Variants of an antibody Fv against ribosomal protein uS10

The target was the small ribosomal subunit protein uS10 from Acinetobacter baumannii.

Target sequence: MSNQRIRIRLKSFDHRLIDQSAQEIVETAKRTGAQVCGPIPMPTRIERFNVLTSPHVNKDARDQYEIRTYKRLIDIVQPTDKTVDALMKLDLAAGVDVQIALG

Starting Fv, numbered sequentially along each chain: VH: QVQLQQSGPRLVRPSQTLSLTCAISGDSVSAEDKQWSWIRQSPSRGLEWLGRTNYGEKFYNDYAVSVKSRITVNPDTSRNQFTLQLNSVTPEDTALYYCARQDDYYSGDGSYFAYWGQGTLVTVSS VL: QSALTQPASVSGSPGQSITISCTGTSSDVEEYFDVSWYQQHPDKAPKVLLYEASERASGVSSRFSGSKSGNTASLTISGLQAEDQADYHCSSELFDNRSVFGGGTKLTVL

Co-folded model of the target and the binder:
């Protein structure tokens, strides 16, 4: 049996959703007998942009907005066949982007 | 303008602890979109990332496998700095040490060392 | 062995173009491979040239360009000048957010 790992990177604009999803993944993996490292928060991406308040008024009337992208890393150590099946069936909240890598 | 100013002893005896400080101006060690790293350079190993700290809900740390058992990176928000502590040093820890700020890629999938300190040559010798 | 492989040295004449490669050698690097490039003159700290494979850092000449294909990233310096003589390093992040550097490439301008 190899030392396979399932590595999961989560992204979301909503820190509550990402933490809920991370917890669901961790609990699901643990129930299948896998060992789990994480969730590890990664640096938050902050994107700033200006939006005109009105197309007919241009008197330096701009609002500055931020979009925050929260990131979490989960490392599943020694996953079982049940681990993979359980993660495939997991229904995560809309608004959480999931990237899965084996290795 | 961000500036990173390093300080610390240049000579450390074997088995002792190497401790270096990186003082930050123009930014905050608790900035959520930044990571604060220590990197060293030697002729035999080239550039070697050692570890970092970054702030989310609290400070988190990541360390290189090669030094994980001996390293600590400590942020200090009151002094706006972060320190490297490397325990049980040997002559193989002789290197030029840098601190650096990591900034996110535009895409948000990765980061790079945007600003570097001036470097501190540390010699480990009896 | 580093997870990133660079040639030890390259050389070129003024006015020519040269390319320095950086190849990922581990599965973590290959899956999420994007590279940053640093220029280092003697006795100086590295300075970022490119990040995210091809994005130029502020103030970096357009003579420096980057690309990637598969698990190999390339730095190209066009219109080679004497001041380009330096060490060049690539760096990437592993999936678990650890950073790694290549072994470095010494560029000699003939």

All structures and outcomes were computed, and none was measured in an experiment.

1. Heavy D104Q/Y106Q with light N97G came out ahead of the starting design in the prediction and became the template for further changes. In CDR-H3, heavy 104 exchanged a salt bridge with target K71 for a hydrogen bond to the backbone of target T44, while heavy 106 kept its backbone hydrogen bond to target R45. In CDR-L3, light 97 lost most of its contact with target M42. This variant alone could not apportion the gain among the three changes.

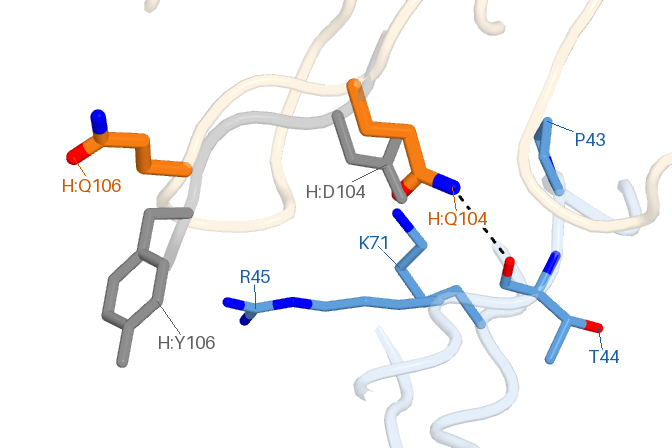
Heavy D104Q/Y106Q, with old side chains in gray, new ones in orange, and target P43, T44, R45 and K71 in blue. The close-ups each come from a single predicted structure, whose polar contacts are dashed; the description keeps to bonds found in a majority of the models.

2. Heavy K58R came out level with the template and was not kept. Neither lysine nor arginine made a lasting contact from this CDR-H2 position, and the charge was conserved. Polar contacts shifted elsewhere without net benefit.

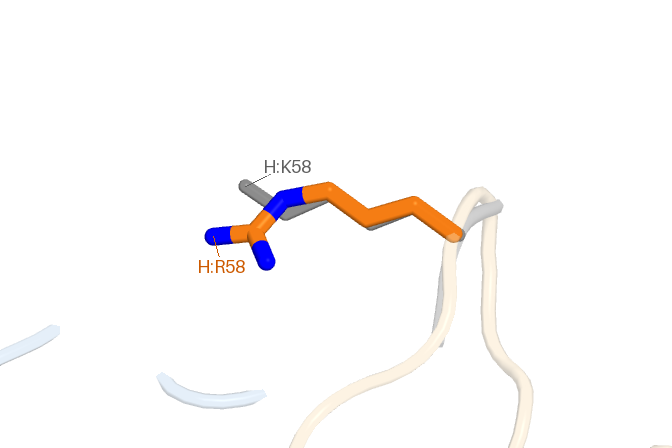
Heavy K58R, with the old binder laid onto the new pose and no target residue near enough to draw.

3. Heavy Q104D, a reversion, fell behind in the prediction. Glutamine had bonded to the backbone of target T44, whereas the shorter aspartate only grazed target P43, R45 and K71 and did not recover its salt bridge. An amide can donate a hydrogen bond and a carboxylate cannot, which may explain the preference. The result suggested that heavy Q104 had contributed to the gain in variant 1.

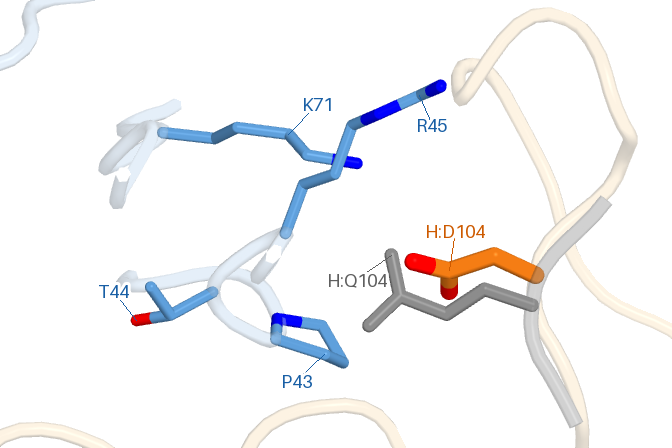
Heavy Q104D beside target P43, T44, R45 and K71.

4. With heavy E32M, the design came out behind. In CDR-H1, glutamate had formed a salt bridge with target R68; methionine instead lay against target T44, I46 and R68. The added nonpolar contact apparently did not make up for the loss of a polar partner for the arginine.

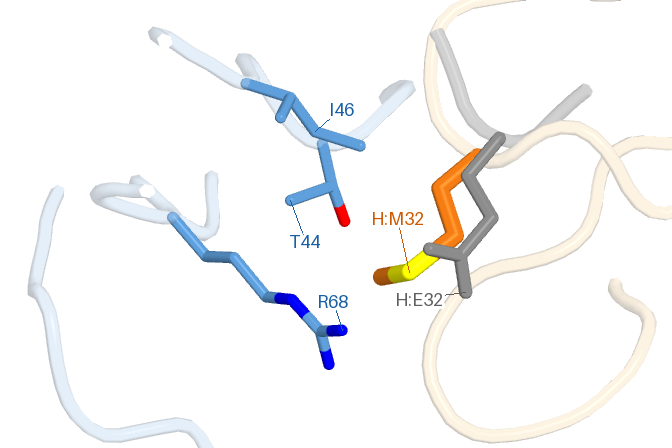
Heavy E32M with target T44, I46 and R68.

5. Heavy E32Q/Q104W with light S27W came out far behind. The replaced residues had made a salt bridge with target R68 and hydrogen bonds with target T44 and R7, respectively. The new complex could not be modelled reliably, so its contacts offered no explanation. Crowding by the tryptophans was possible, but no one change could be blamed.

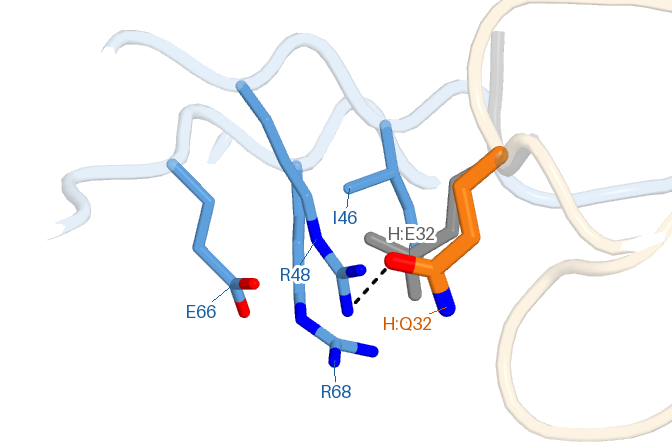
Heavy E32Q near target I46, R48, E66 and R68, with the old binder laid onto the new pose.

6. Light F33N edged slightly ahead in the prediction and joined the template. Neither residue at this CDR-L1 position held a steady contact with the target. The benefit may have been indirect: light F95 gained a backbone hydrogen bond to target R9 and packing against target Q99 and I100, although light S27 lost its bond to target R7.

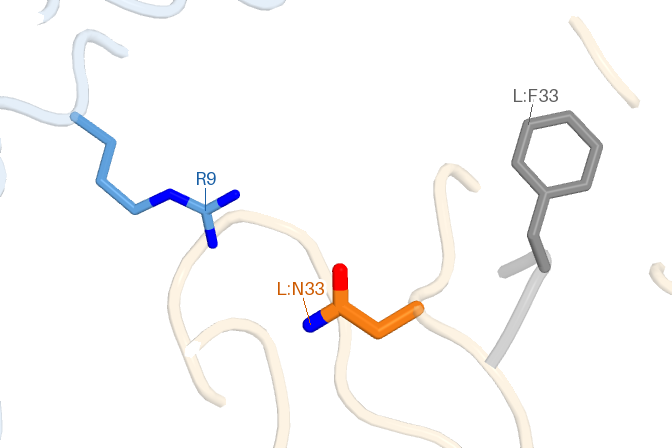
Light F33N and target R9, with the old binder superimposed on the new pose.

7. Heavy D33L made no appreciable difference, and aspartate stayed. Both side chains rested against target I46 from CDR-H1, so greater hydrophobicity brought no evident advantage there. Hydrogen bonds in CDR-H3 also rearranged, with heavy Y105 and G108 gaining bonds to target R45 and heavy Q104 losing those to target T44 and K71.

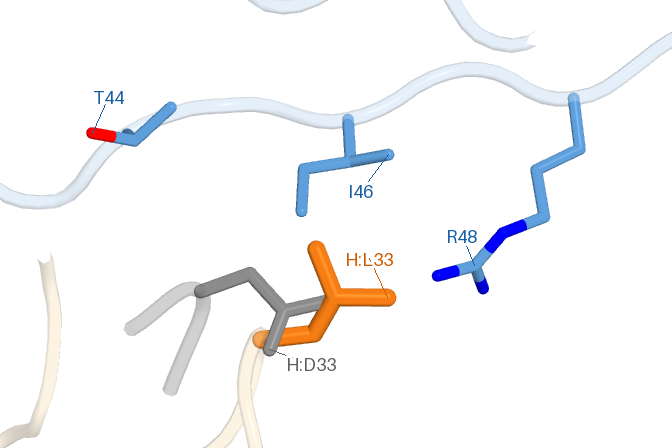
Heavy D33L alongside target T44, I46 and R48.

8. The prediction placed heavy Q104E/Q106P with light F95W behind the template. Heavy 104 traded hydrogen bonds to target T44 and K71 for a salt bridge with the lysine, and proline preserved the backbone bond from heavy 106 to target R45. Light F95 had spanned target R7 to R9 and Q99 to A101; tryptophan touched only target R7, I8 and I74 and lost the backbone bond to target R9. The larger ring may have fitted less well, but its effect was not isolated.

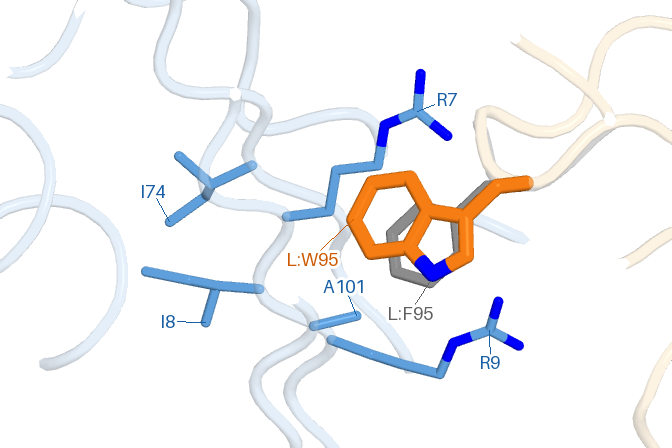
Light F95W among target R7, I8, R9, I74 and A101, with the old binder laid onto the new pose.

9. Heavy Q104E alone came out far behind. Glutamine had bonded to both target K71 and the backbone of target T44, while glutamate yielded no trustworthy model of the complex. Because the two are almost the same size, the charge or the missing hydrogen-bond donor was the likely cause. Why the same change cost less within variant 8 remained unclear.

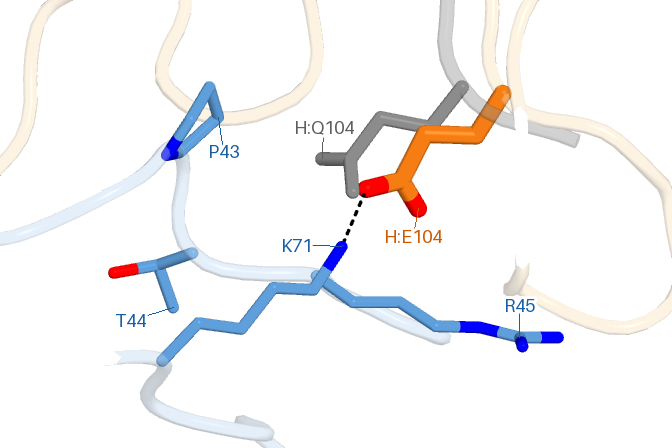
Heavy Q104E with target P43, T44, R45 and K71.

10. Heavy N54Y came out far ahead in the prediction and was carried forward. From CDR-H2, asparagine had leaned on target P43 alone. Tyrosine covered both M42 and P43 of this target loop and hydrogen-bonded to the backbone of target P41. The ring probably suited the nonpolar proline and methionine surface while holding its hydroxyl within reach of the main chain. The gain came even though heavy Q104 lost its bond to target T44.

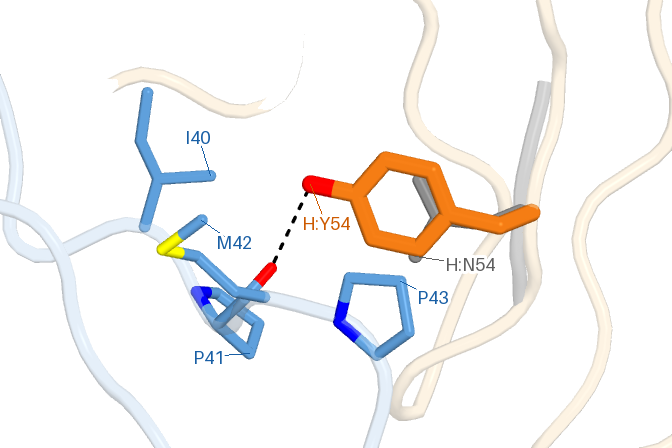
Heavy N54Y next to target I40, P41, M42 and P43.

11. Heavy E32S/Y54I/Q104Y finished far behind the new template. The changes removed the side chains that had paired with target R68, engaged target P41 to P43 and bonded to target K71. No dependable pose emerged, and the three effects could not be separated.

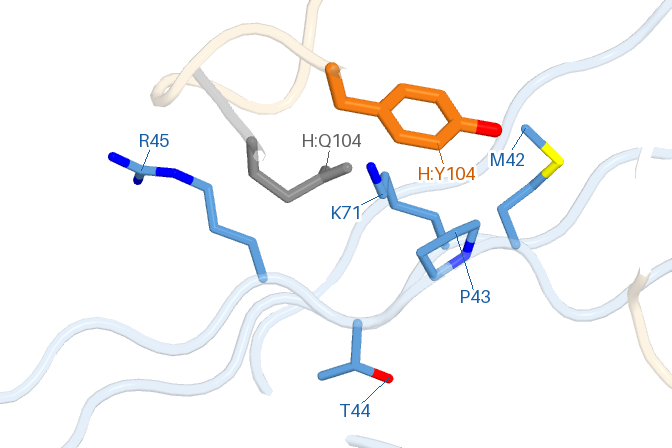
Heavy Q104Y with target M42, P43, T44, R45 and K71.

12. Light V29I left the prediction essentially unchanged and was not adopted. Valine in CDR-L1 had only brushed target A101 and L102, and isoleucine made no persistent contact. The position seemed too peripheral for an extra methyl group to matter.

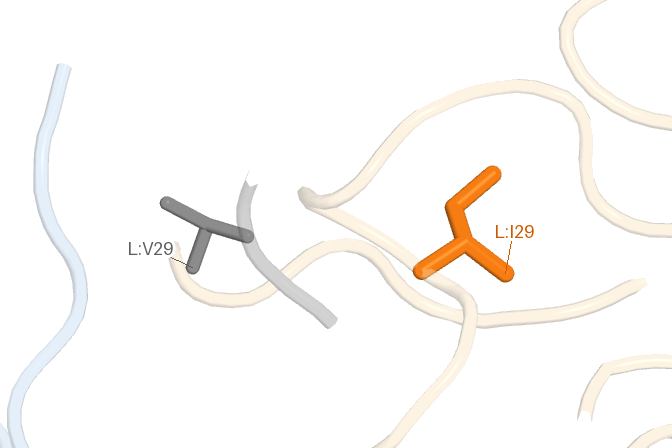
Light V29I, with the old binder superimposed on the new pose and no target residue close enough to show.

13. Heavy E32Q probably came out behind, though the outcome was uncertain, and glutamate was retained. The salt bridge with target R68 became a neutral hydrogen bond. Any cost may have reflected the lost charge attraction, softened by the polar contact that remained.

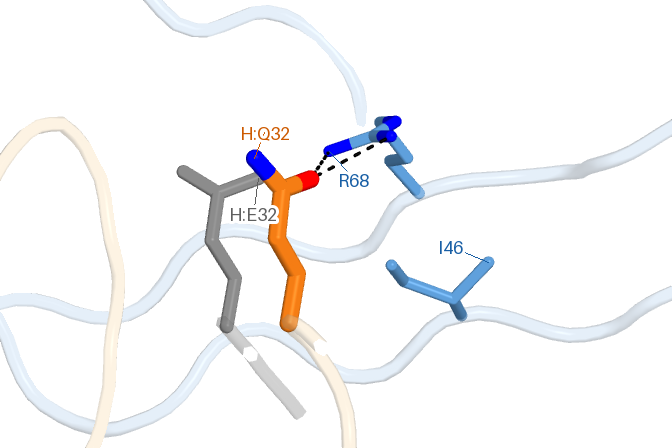
Heavy E32Q beside target I46 and R68.

14. Heavy Y54M put the design far behind in the prediction. Methionine still lay along target P41, M42 and P43, but offered neither a ring nor the hydrogen bond to the target P41 backbone. Heavy D33 also lost its contacts with target I46 and R48. Since both a small polar residue and a flexible nonpolar one did much worse at heavy 54, tyrosine's advantage seemed to lie in combining packing with a hydrogen bond.

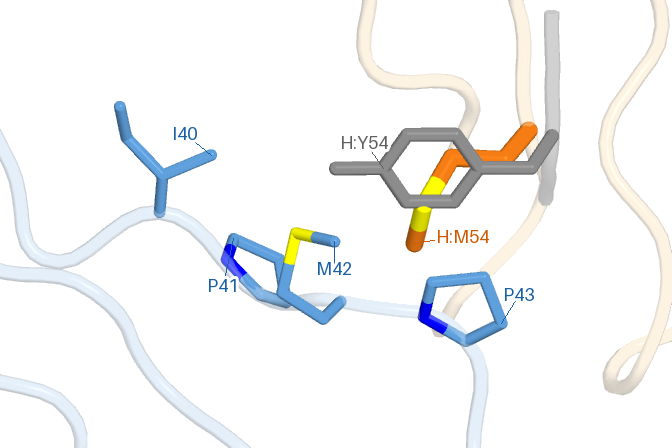
Heavy Y54M with target I40, P41, M42 and P43.

15. Heavy Q106P alone was on a par with the template, which kept glutamine. Proline gave up the backbone hydrogen bond to target R45 and scarcely touched that residue. Heavy Q104 picked up a backbone bond and packing with the same arginine, which may have compensated.

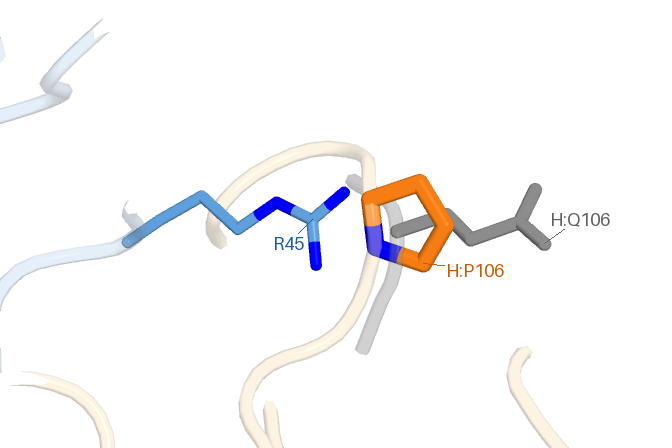
Heavy Q106P and target R45.

16. Heavy Y105G came out neither ahead nor behind and was not kept. This CDR-H3 residue bonded to target R45 through its backbone, and glycine did so too. Removing the whole ring had no clear cost, suggesting that the main chain did the work here.

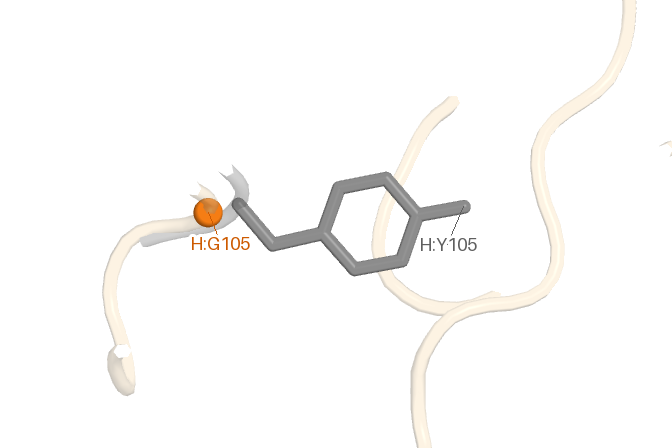
Heavy Y105G, with no target residue near enough to draw.

17. With heavy G56V, the design moved ahead in the prediction and became the template. Glycine in CDR-H2 had made no stable contact, whereas valine settled against target P41, plausibly extending the nonpolar patch beside heavy Y54. Heavy Q104 also regained its bond to the target T44 backbone and packed against target R45.

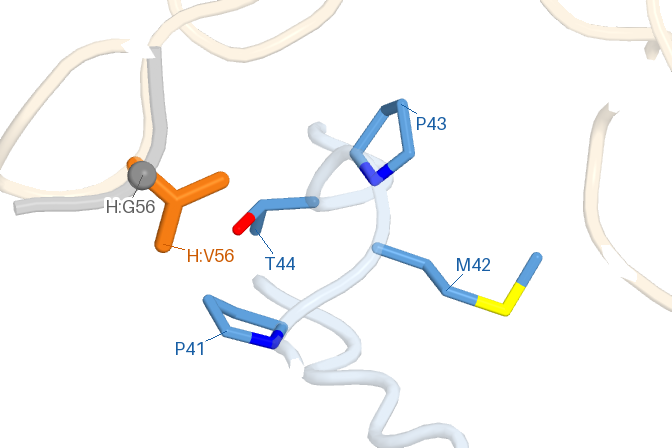
Heavy G56V near target P41, M42, P43 and T44.

18. Heavy E32Q, repeated on this template, came out about even and was not adopted. The salt bridge with target R68 disappeared, but a hydrogen bond between the backbones of heavy 32 and target T44 persisted. Taken with variant 13, this suggested that the charge gave at most a modest, context-dependent advantage.

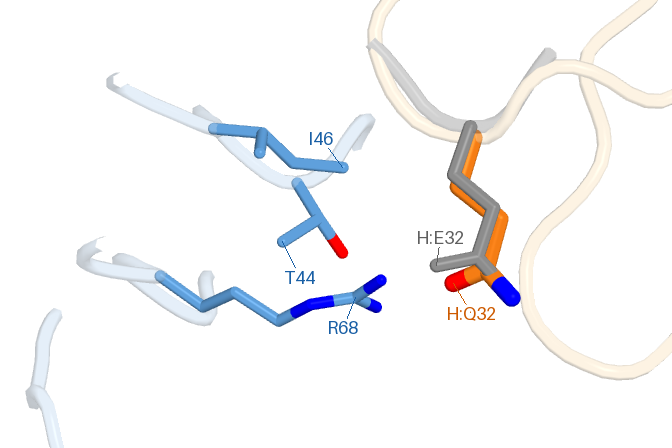
Heavy E32Q with target T44, I46 and R68.

19. Heavy V56D came out behind in the prediction, so valine stayed. Packing against target P41 gave way to glancing contacts with target P41, T44 and R72, with no salt bridge to the arginine. A carboxylate was probably a poor match for the nonpolar proline ring. Heavy Y60 also lost contact with target I40, and heavy Q104 its bond to target T44.

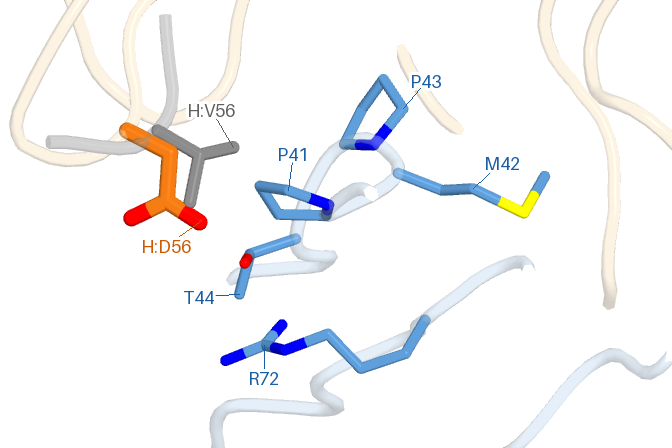
Heavy V56D among target P41, M42, P43, T44 and R72.

The best design overall was variant 17, which came out far ahead of the start in the prediction and had a confidently modelled interface. It carried heavy N54Y/G56V/D104Q/Y106Q and light F33N/N97G.

Final sequence: VH: QVQLQQSGPRLVRPSQTLSLTCAISGDSVSAEDKQWSWIRQSPSRGLEWLGRTYYVEKFYNDYAVSVKSRITVNPDTSRNQFTLQLNSVTPEDTALYYCARQDQYQSGDGSYFAYWGQGTLVTVSS VL: QSALTQPASVSGSPGQSITISCTGTSSDVEEYNDVSWYQQHPDKAPKVLLYEASERASGVSSRFSGSKSGNTASLTISGLQAEDQADYHCSSELFDGRSVFGGGTKLTVL

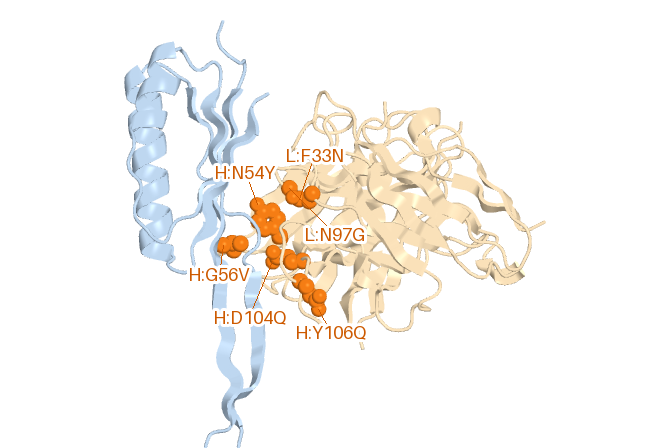
The whole final complex, with the target in pale blue, the binder in pale orange and the side chains that differ from the start as orange spheres.

Against this target, the predictions favored a binder that covered the nonpolar target loop from I40 to P43. Tyrosine at heavy 54 supplied both packing and a hydrogen bond to the target backbone, and a small hydrophobic residue, valine, suited heavy 56. Heavy Q35 and Y60 completed the patch. At heavy 104, the preference was for neutral glutamine, which could bond to both target K71 and the backbone of target T44. Heavy 105 and 106 met target R45 through their backbones and tolerated the single changes tried. Heavy 32 did best with a polar side chain near target R68, glutamate being at least as good as glutamine.

On the target strands, the final model placed light F95 across target R7 to R9, L73 and Q99 to A101, and matched basic residues with acidic ones: heavy D109 with target R9 and K11, light E31 and D96 with target R7, and heavy D33 with target R48. Of these binder residues only heavy D33 was changed alone, and leucine served about as well.

The predictions disfavored acids at heavy 56 or 104, even with basic target residues nearby, and methionine at heavy 32 or 54. Variants with large aromatics at heavy 104, or tryptophan at light 27 or 95, also fell behind, although these changes were tried only in combination with others.